Interviewer: The target is an AlpA family phage regulatory protein from Sutterellaceae, with this sequence: MTKKLFYRASEAQEHTALARSTFYAYIAKGLLPPPIKVGDRASAWLVSEIVAVNKARILGKTNEEIKALVSTLVEARSHMEGDADE

The starting binder is this nanobody, numbered sequentially along its chain: QVQLVESGGGLVQPGGSLRLSCAASGFTFTSLGIITMGWFRQAPGQGLEAVAAINVLRGTTYYADSVKGRFTISRDNSKNTLYLQMNSLRAEDTAVYYCAATIILAGLNPAEYDYWGQGTLVTVSS

This is the structural model for those sequences.
């Protein structure tokens, strides 16, 4: 079974249930992860990261906790090769 | 397919020590998007009790008051393995110990955890 890895902007907005302006405002505030480039003019969001933020909101995490999660998710991007840590 | 497998349980006398391990099979912690891992336990006839949690990237740890100073949670990301060193064991520590993992920053609330192992029995008895 093929697992979907990326959302386009409209899909990410839909799956966060946020209006477009709020969606981009939350990215700027660190309440949603920034996109990655998948082409010259194409950006995408990692499905796993959107799911993690949605879960944190469902569980009632504060904005400060969500910002900490987003920071950790972005940091984790550089460790996707399975590097040893500590 | 993600699996968490605990090992290292057994029978031990009060005051003794055990080291539990939890191996993730098929993937590295970082490639699964796992952010937090933890240990939980359930004694016979009791609810699920949190023991300890660790952020697998930064190493920040959290402990239940009942085990603080006696138990140490750690991980080896290169081996996809979570550990629990249990020292100064007491009869009250007798339980099935479960390894758990989640894709969010989490602490000692089991509702935050997505993946669970099958458990390993620790019995502390004379």
């Amino acid at each position: 079974m093929t697992k979907k890895l990326f959302y386009r902007a409209s899909e990410a907005q839909e799956h966060t249930a946020l209006a477009r302006s709020t969606f981009y405002a939350y990215i700027a505030k660190g309440l949603l992860p920034p996109p990655i480039k998948v082409g010259d003019r194409a950006s995408a969001w990692l499905v796993s990261e959107i799911v993690a933020v949605n879960k944190a909101r469902i569980l009632g995490k504060t904005n400060e906790e969500i910002k900490a999660l987003v920071s950790t998710l972005v940091e984790a991007r550089s460790h996707m090769e399975g590097d040893a840590d500590e | 397919q993600v699996q968490l497998v605990e090992s290292g349980g057994g029978l031990v006398q009060p005051g003794g020590s055990l080291r539990l391990s939890c191996a993730a099979s098929g993937f590295t912690f970082t490639s699964l998007g796992i952010i937090t891992m933890g240990w939980f336990r359930q004694a016979p006839g009791q609810g699920l009790e949190a023991v300890a949690a660790i952020n697998v990237l930064r190493g920040t740890t959290y402990y239940a008051d009942s085990v603080k100073g006696r138990f140490t949670i750690s991980r080896d990301n290169s081996k996809n393995t979570l550990y629990l060193q249990m020292n100064s064991l007491r009869a009250e520590d007798t339980a099935v110990y479960y390894c758990a993992a989640t894709i969010i920053l989490a602490g000692l609330n089991p509702a935050e955890y997505d993946y669970w192992g099958q458990g390993t029995l620790v019995t502390v008895s004379s």

Designer: All structures and effects here come from computed predictions, not measurements.

Interviewer: Summarise the binding consequence of the double mutant I35L and I104M.

Designer: Greatly reduced binding is predicted. In the starting binder, Ile35 in CDR1 rests against the target's Thr72 and Leu73, while Ile104 in CDR3 fits against its Ala52, Lys55 and Leu69. Both substitutions stay hydrophobic, yet the mutant cannot be placed reliably on the target. They come together, so neither can be blamed alone. The start remains the working design.

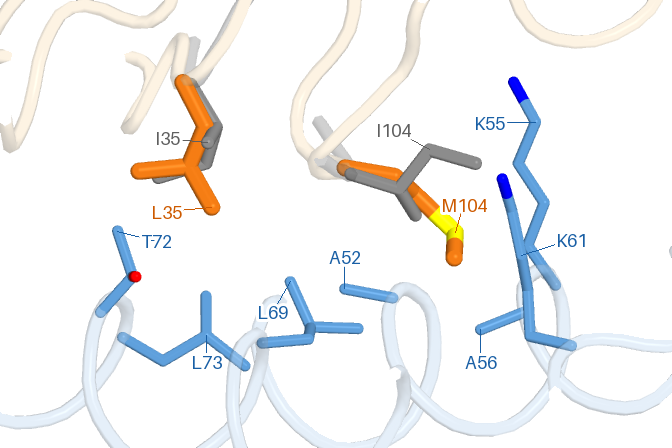
I35L and I104M are overlaid on the earlier pose near target Ala52, Leu69, Thr72 and Leu73, with old side chains gray, new ones orange and target residues blue. Each close-up shows one of several predicted models, with close polar atoms joined by dashes; only those that persist from model to model count as bonds in the text.

Interviewer: Is the effect of L57R on affinity enhancing, neutral or detrimental?

Designer: Strongly detrimental, in the prediction. The binder's Leu57, in CDR2, lies against Ala76 and His79 on a target helix. With arginine, no dependable binding mode emerges. A long, charged side chain probably suits that patch less well than a compact hydrophobic one, so leucine stays.

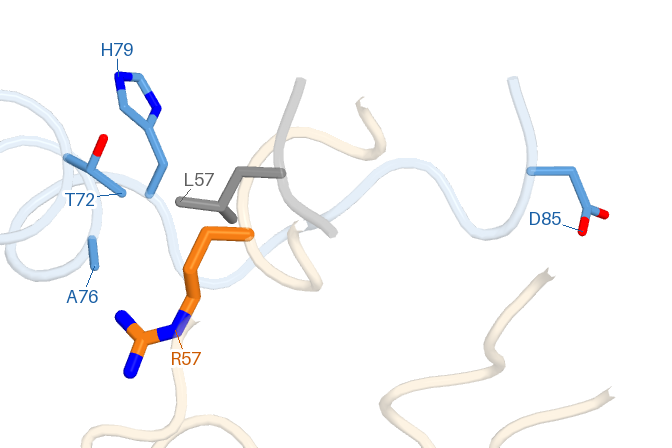
L57R is shown beside target Thr72, Ala76 and His79.

Interviewer: Should T28Q go into an affinity-maturation round?

Designer: It is optional, since predicted binding seems unaffected. Neither threonine nor glutamine at this CDR1 position keeps up a contact with the target, which may be why exchanging them matters so little. The working design keeps Thr28.

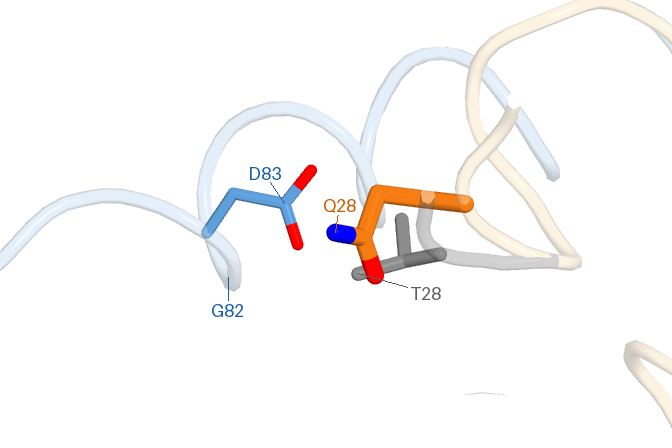
T28Q is shown with target Gly82 and Asp83.

Interviewer: Would the G33Y mutant outcompete the working design for the target?

Designer: Yes, it is predicted to. Gly33 in CDR1 has no side chain to offer and makes no consistent contact, whereas tyrosine reaches the target's Ala76. The binder also shifts, bringing its Phe29 against the target's Met80. The gain could come from the new ring covering nonpolar surface, from the repositioning, or both. G33Y joins the working design.

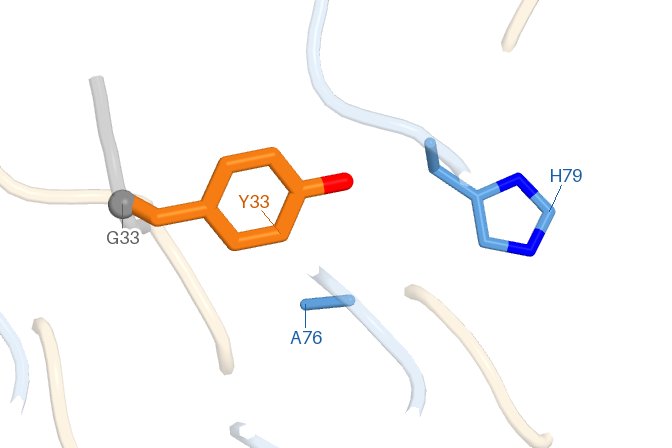
G33Y is shown beside target Ala76 and His79.

Interviewer: Up, down or flat: binding after L32G?

Designer: Far down, as modelled. The binder's Leu32 only grazes the target's Ser48, and the glycine only grazes its Leu73 and Ala76, but the whole binder moves. Its Tyr33 leaves target Ala76 for Ser48, its Phe29 loses target Met80, and its Arg58 settles against target Glu75. Glycine adds backbone freedom, which in this sequence may let CDR1 adopt a less useful arrangement. The working design is unchanged.

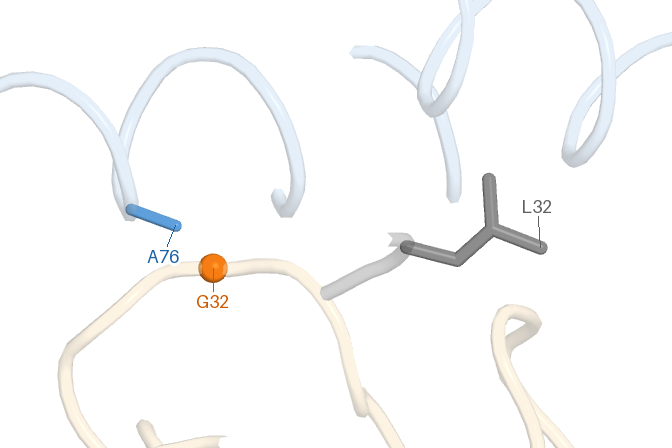
L32G is shown near target Ala76, with the old binder overlaid on the new pose.

Interviewer: What is the binding consequence of L105F?

Designer: Much weaker predicted binding. Leu105 in CDR3 nestles among Ala68, Leu69 and Thr72 on a target helix, and the phenylalanine mutant has no trustworthy placement. Both side chains are hydrophobic, so the likely difficulty is fitting a broad, rigid ring where leucine sits. Leu105 is retained.

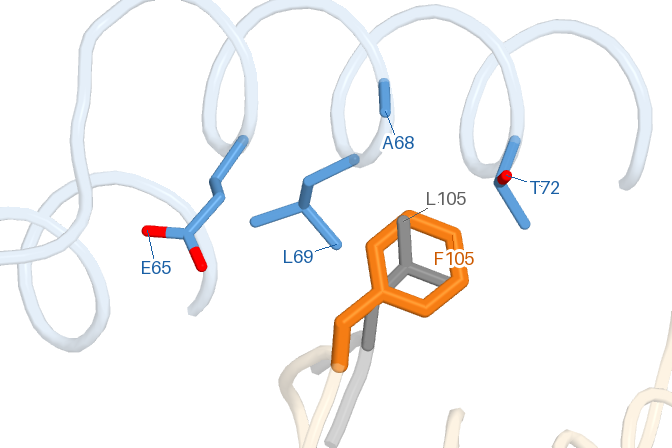
L105F is shown with target Ala68, Leu69 and Thr72.

Interviewer: How would you classify the effect of I103F on affinity?

Designer: It is computed to be highly detrimental. Ile103 in CDR3 touches the target's Val51, Ala52 and Lys55, while phenylalanine leaves the arrangement of the complex uncertain. Alanine's small side chain lets a partner approach the helix closely, and there may be too little room for a ring. Ile103 stays.

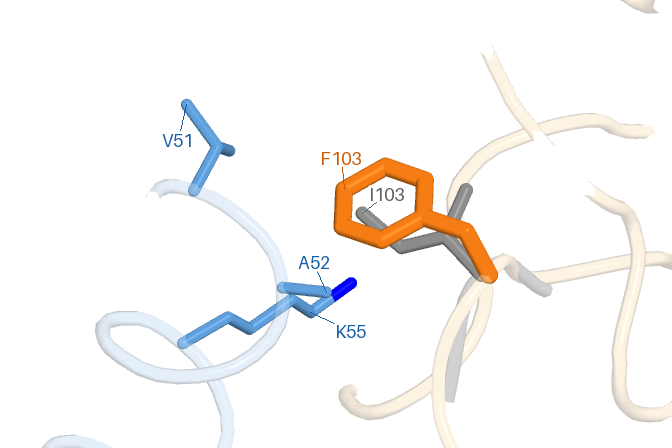
I103F is shown beside target Val51, Ala52 and Lys55.

Interviewer: Should R58N be carried into affinity maturation?

Designer: No, it seems to undermine predicted binding. In the working design, Arg58 in CDR2 forms a salt bridge with the target's Glu75 and a hydrogen bond to its Ser71. Asparagine holds no lasting contact, presumably because it lacks both the reach and the positive charge. The binder's Tyr33 also trades target Ala76 for Ser48, which may add to the loss.

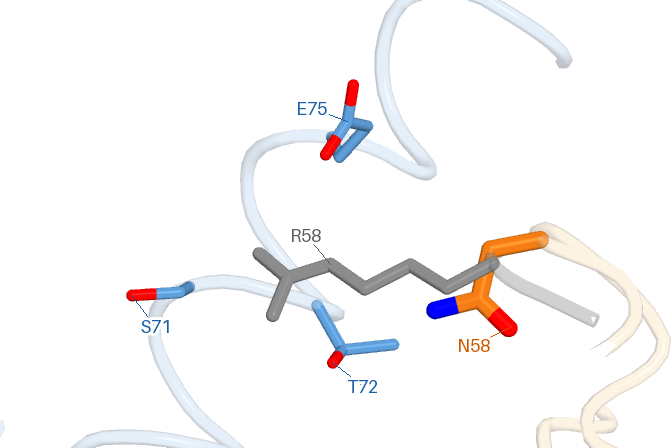
R58N is shown with target Ser71, Thr72 and Glu75.

Interviewer: Would I104E outcompete the working design?

Designer: No, it is expected to lose by a wide margin. The binder's Ile104 sits against Ala52, Lys55 and Leu69 of the target, and the glutamate mutant finds no convincing fit. A nearby lysine might seem to invite an acid, but much of lysine's side chain is hydrocarbon. Burying a charge in such surroundings is probably costly, and isoleucine stays.

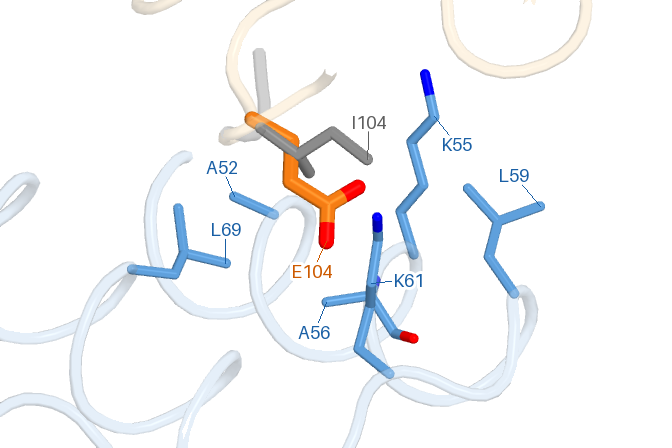
I104E is overlaid on the earlier pose among target Ala52, Lys55 and Leu69.

Interviewer: Does binding go up, down or stay flat after I104D?

Designer: Sharply down in the prediction, so it is set aside. Isoleucine's contacts with target Ala52, Lys55 and Leu69 again give way to an uncertain complex. Aspartate carries the same charge on a shorter side chain, which suggests that glutamate's length is not the main problem.

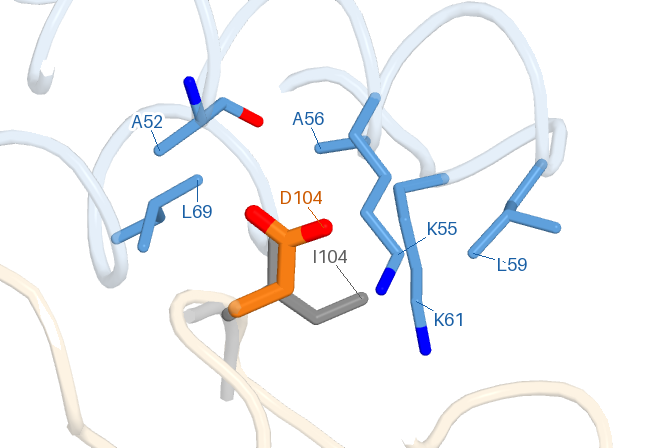
I104D is overlaid on the earlier pose near target Ala52, Lys55 and Leu69.

Interviewer: Summarise what I35L does to binding on its own.

Designer: Enhanced binding is predicted, and I35L enters the working design. Leucine meets the same target residues as isoleucine, Thr72 and Leu73, so the contacts alone do not explain the gain. Branching farther from the backbone may simply fit better. This also points to I104M as the likely problem in the earlier double mutant, although that mutant also lacks Tyr33.

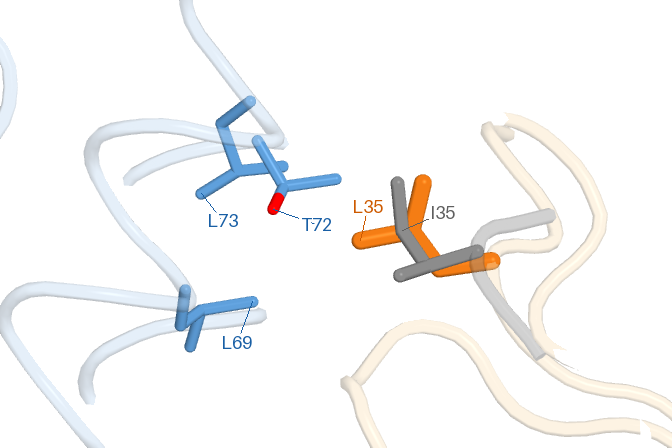
I35L is shown beside target Leu69, Thr72 and Leu73.

Interviewer: Classify L57H: enhancing, neutral or detrimental?

Designer: Very detrimental to modelled affinity. The binder's Leu57 touches both Ala76 and His79 of the target, but histidine keeps only Ala76. Over in CDR3, Ile104 also loses target Leu69. A flat, polar ring may seat CDR2 less well, with effects that spread across the interface. Leu57 remains.

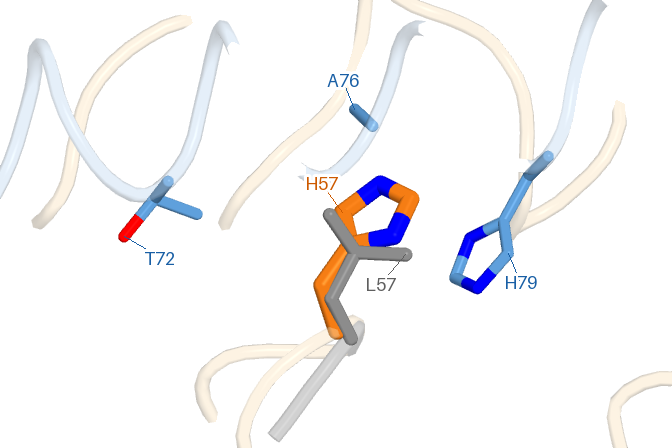
L57H is shown with target Thr72, Ala76 and His79.

Interviewer: Should S31Y and L32G go forward together?

Designer: Yes, the pair seems to boost predicted binding, and both enter the working design. Beforehand, the binder's Ser31 just brushes target Ser48, and its Leu32 has no stable contact. Afterwards, Tyr31 lies against target Lys3, and Gly32 lightly touches target Ser48 and Met80. The binder's Thr30 also reaches Lys3, and its Tyr33 gains target His79. In exchange, its Thr102 loses a hydrogen bond to target Lys55, and its Ile103 loses target Val51.

Interviewer: How does that square with L32G alone?

Designer: The effect of glycine appears to depend on its surroundings. An aromatic ring can lie along a lysine side chain, and a flexible neighbour might help it get there. But no mutant isolates S31Y, and the binder now has Leu35 too, so the credit belongs to the pair in this setting.

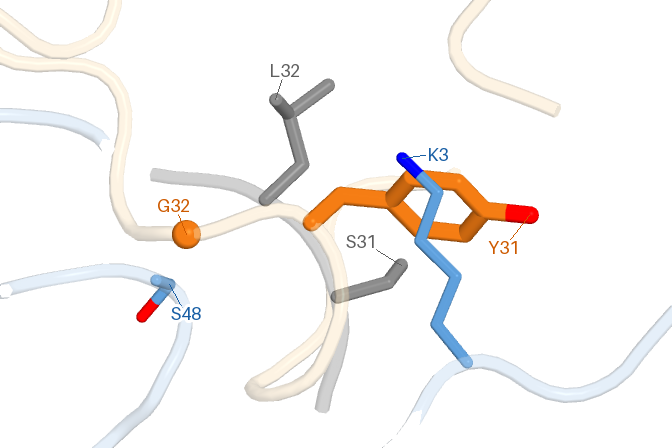
S31Y and L32G are shown with target Lys3 and Ser48.

Interviewer: Would I104L beat the working design for the target?

Designer: No, it is predicted to lose heavily. Leucine keeps the contacts with target Ala52 and Lys55 but drops the one with Leu69. It matches isoleucine in size and is similarly hydrophobic, so the position of the branch seems to matter for touching both target helices at once. The binder keeps Ile104.

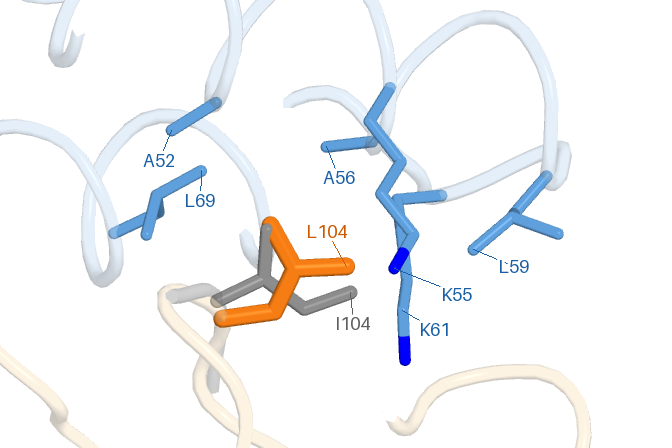
I104L is shown among target Ala52, Lys55 and Leu69.

Interviewer: Up, down or flat after I104Q?

Designer: Computed binding is far down, and the substitution is left out. Where isoleucine spans target Ala52, Lys55 and Leu69, glutamine yields no reliable complex. Glutamine is polar but neutral, so charge cannot be the whole story here. The site seems to need both nonpolar character and the shape of isoleucine.

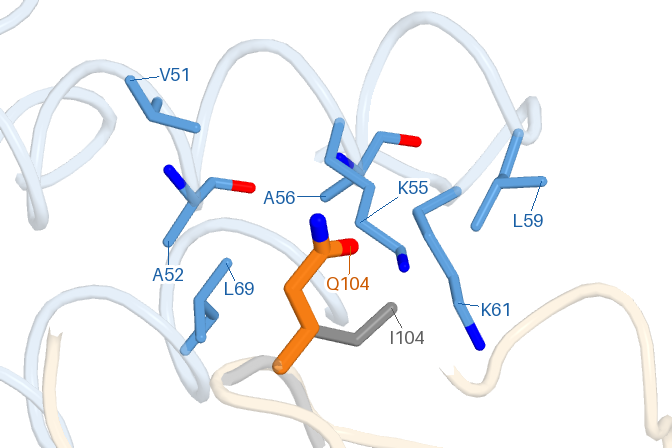
I104Q is overlaid on the earlier pose beside target Ala52, Lys55 and Leu69.

Interviewer: Summarise the consequence of L105Y with Y113Q.

Designer: Predicted binding is greatly reduced, and neither is kept. In CDR3, Leu105 lies against target Ala68, Leu69 and Thr72, while Tyr113 only skims target Lys55. The mutant's placement is too uncertain to assign contacts. The result for L105F makes the ring at 105 a reasonable suspect, but Y113Q may contribute.

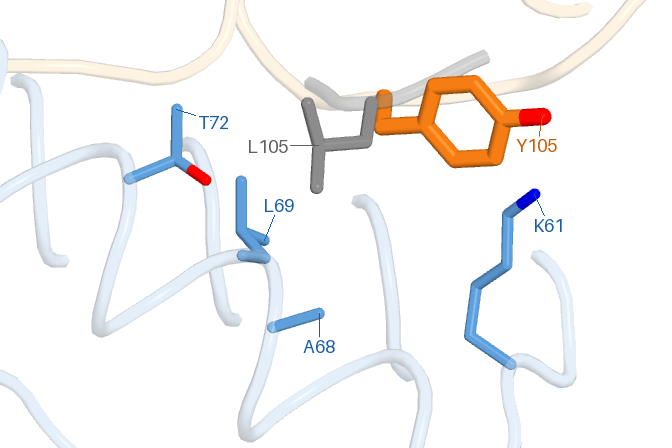
L105Y is overlaid on the earlier pose near target Ala68, Leu69 and Thr72.

Interviewer: Is Y31G with L57R enhancing, neutral or detrimental?

Designer: Severely detrimental, according to the prediction. The binder's Tyr31 contacts target Lys3, and its Leu57 now lies along target Glu75, Ala76 and His79. With both replaced, no credible binding mode appears. L57R alone is damaging in the starting design and could account for this, so the cost of removing Tyr31 is unknown. The working design stands.

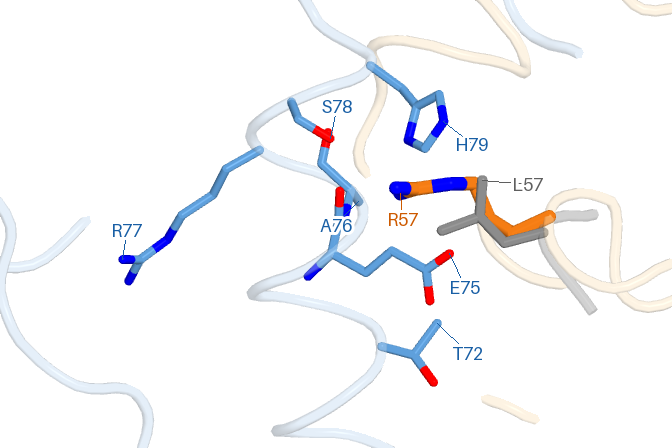
L57R is overlaid on the earlier pose beside target Glu75, Ala76 and His79.

Interviewer: Which design ranks highest overall?

Designer: The one carrying S31Y, L32G, G33Y and I35L. Its predicted binding is far better than the start's, and its interface is modelled with confidence. Its sequence is: QVQLVESGGGLVQPGGSLRLSCAASGFTFTYGYILTMGWFRQAPGQGLEAVAAINVLRGTTYYADSVKGRFTISRDNSKNTLYLQMNSLRAEDTAVYYCAATIILAGLNPAEYDYWGQGTLVTVSS

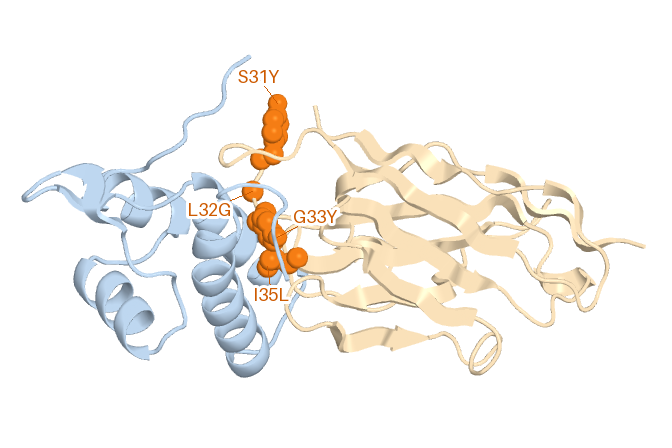
The whole complex is shown with the target pale blue, the binder pale orange, and S31Y, L32G, G33Y and I35L as orange spheres.

Interviewer: What does this target want from a binder?

Designer: The predictions favor closely fitted aliphatic side chains against its helices. In CDR3, that means Ile103 on target Ala52, Ile104 across Ala52, Lys55 and Leu69, and Leu105 against Ala68, Leu69 and Thr72. They also favor leucine at binder position 35, on target Thr72 and Leu73, and at 57, by target Ala76 and His79.

Complementary charges surround that core. The binder's Arg58 pairs with target Glu75 and, in the top design, hydrogen bonds to Thr72. Its Glu112 and Asp114 pair with target Lys61 and Lys55 respectively, though no mutant tests those two. In CDR1, the predictions favor aromatic rings: Tyr33 on target Ala76, His79 and Met80, and Tyr31, accompanied by Gly32, on target Lys3. The binder's unchanged Phe29 also meets Met80.

They disfavor aromatic rings at binder positions 103 and 105, acidic or polar residues and even leucine at 104, arginine or histidine at 57, asparagine at 58, and L32G by itself. Shape appears to count as much as hydrophobicity, since the same change from isoleucine to leucine improves predicted binding at 35 and greatly weakens it at 104.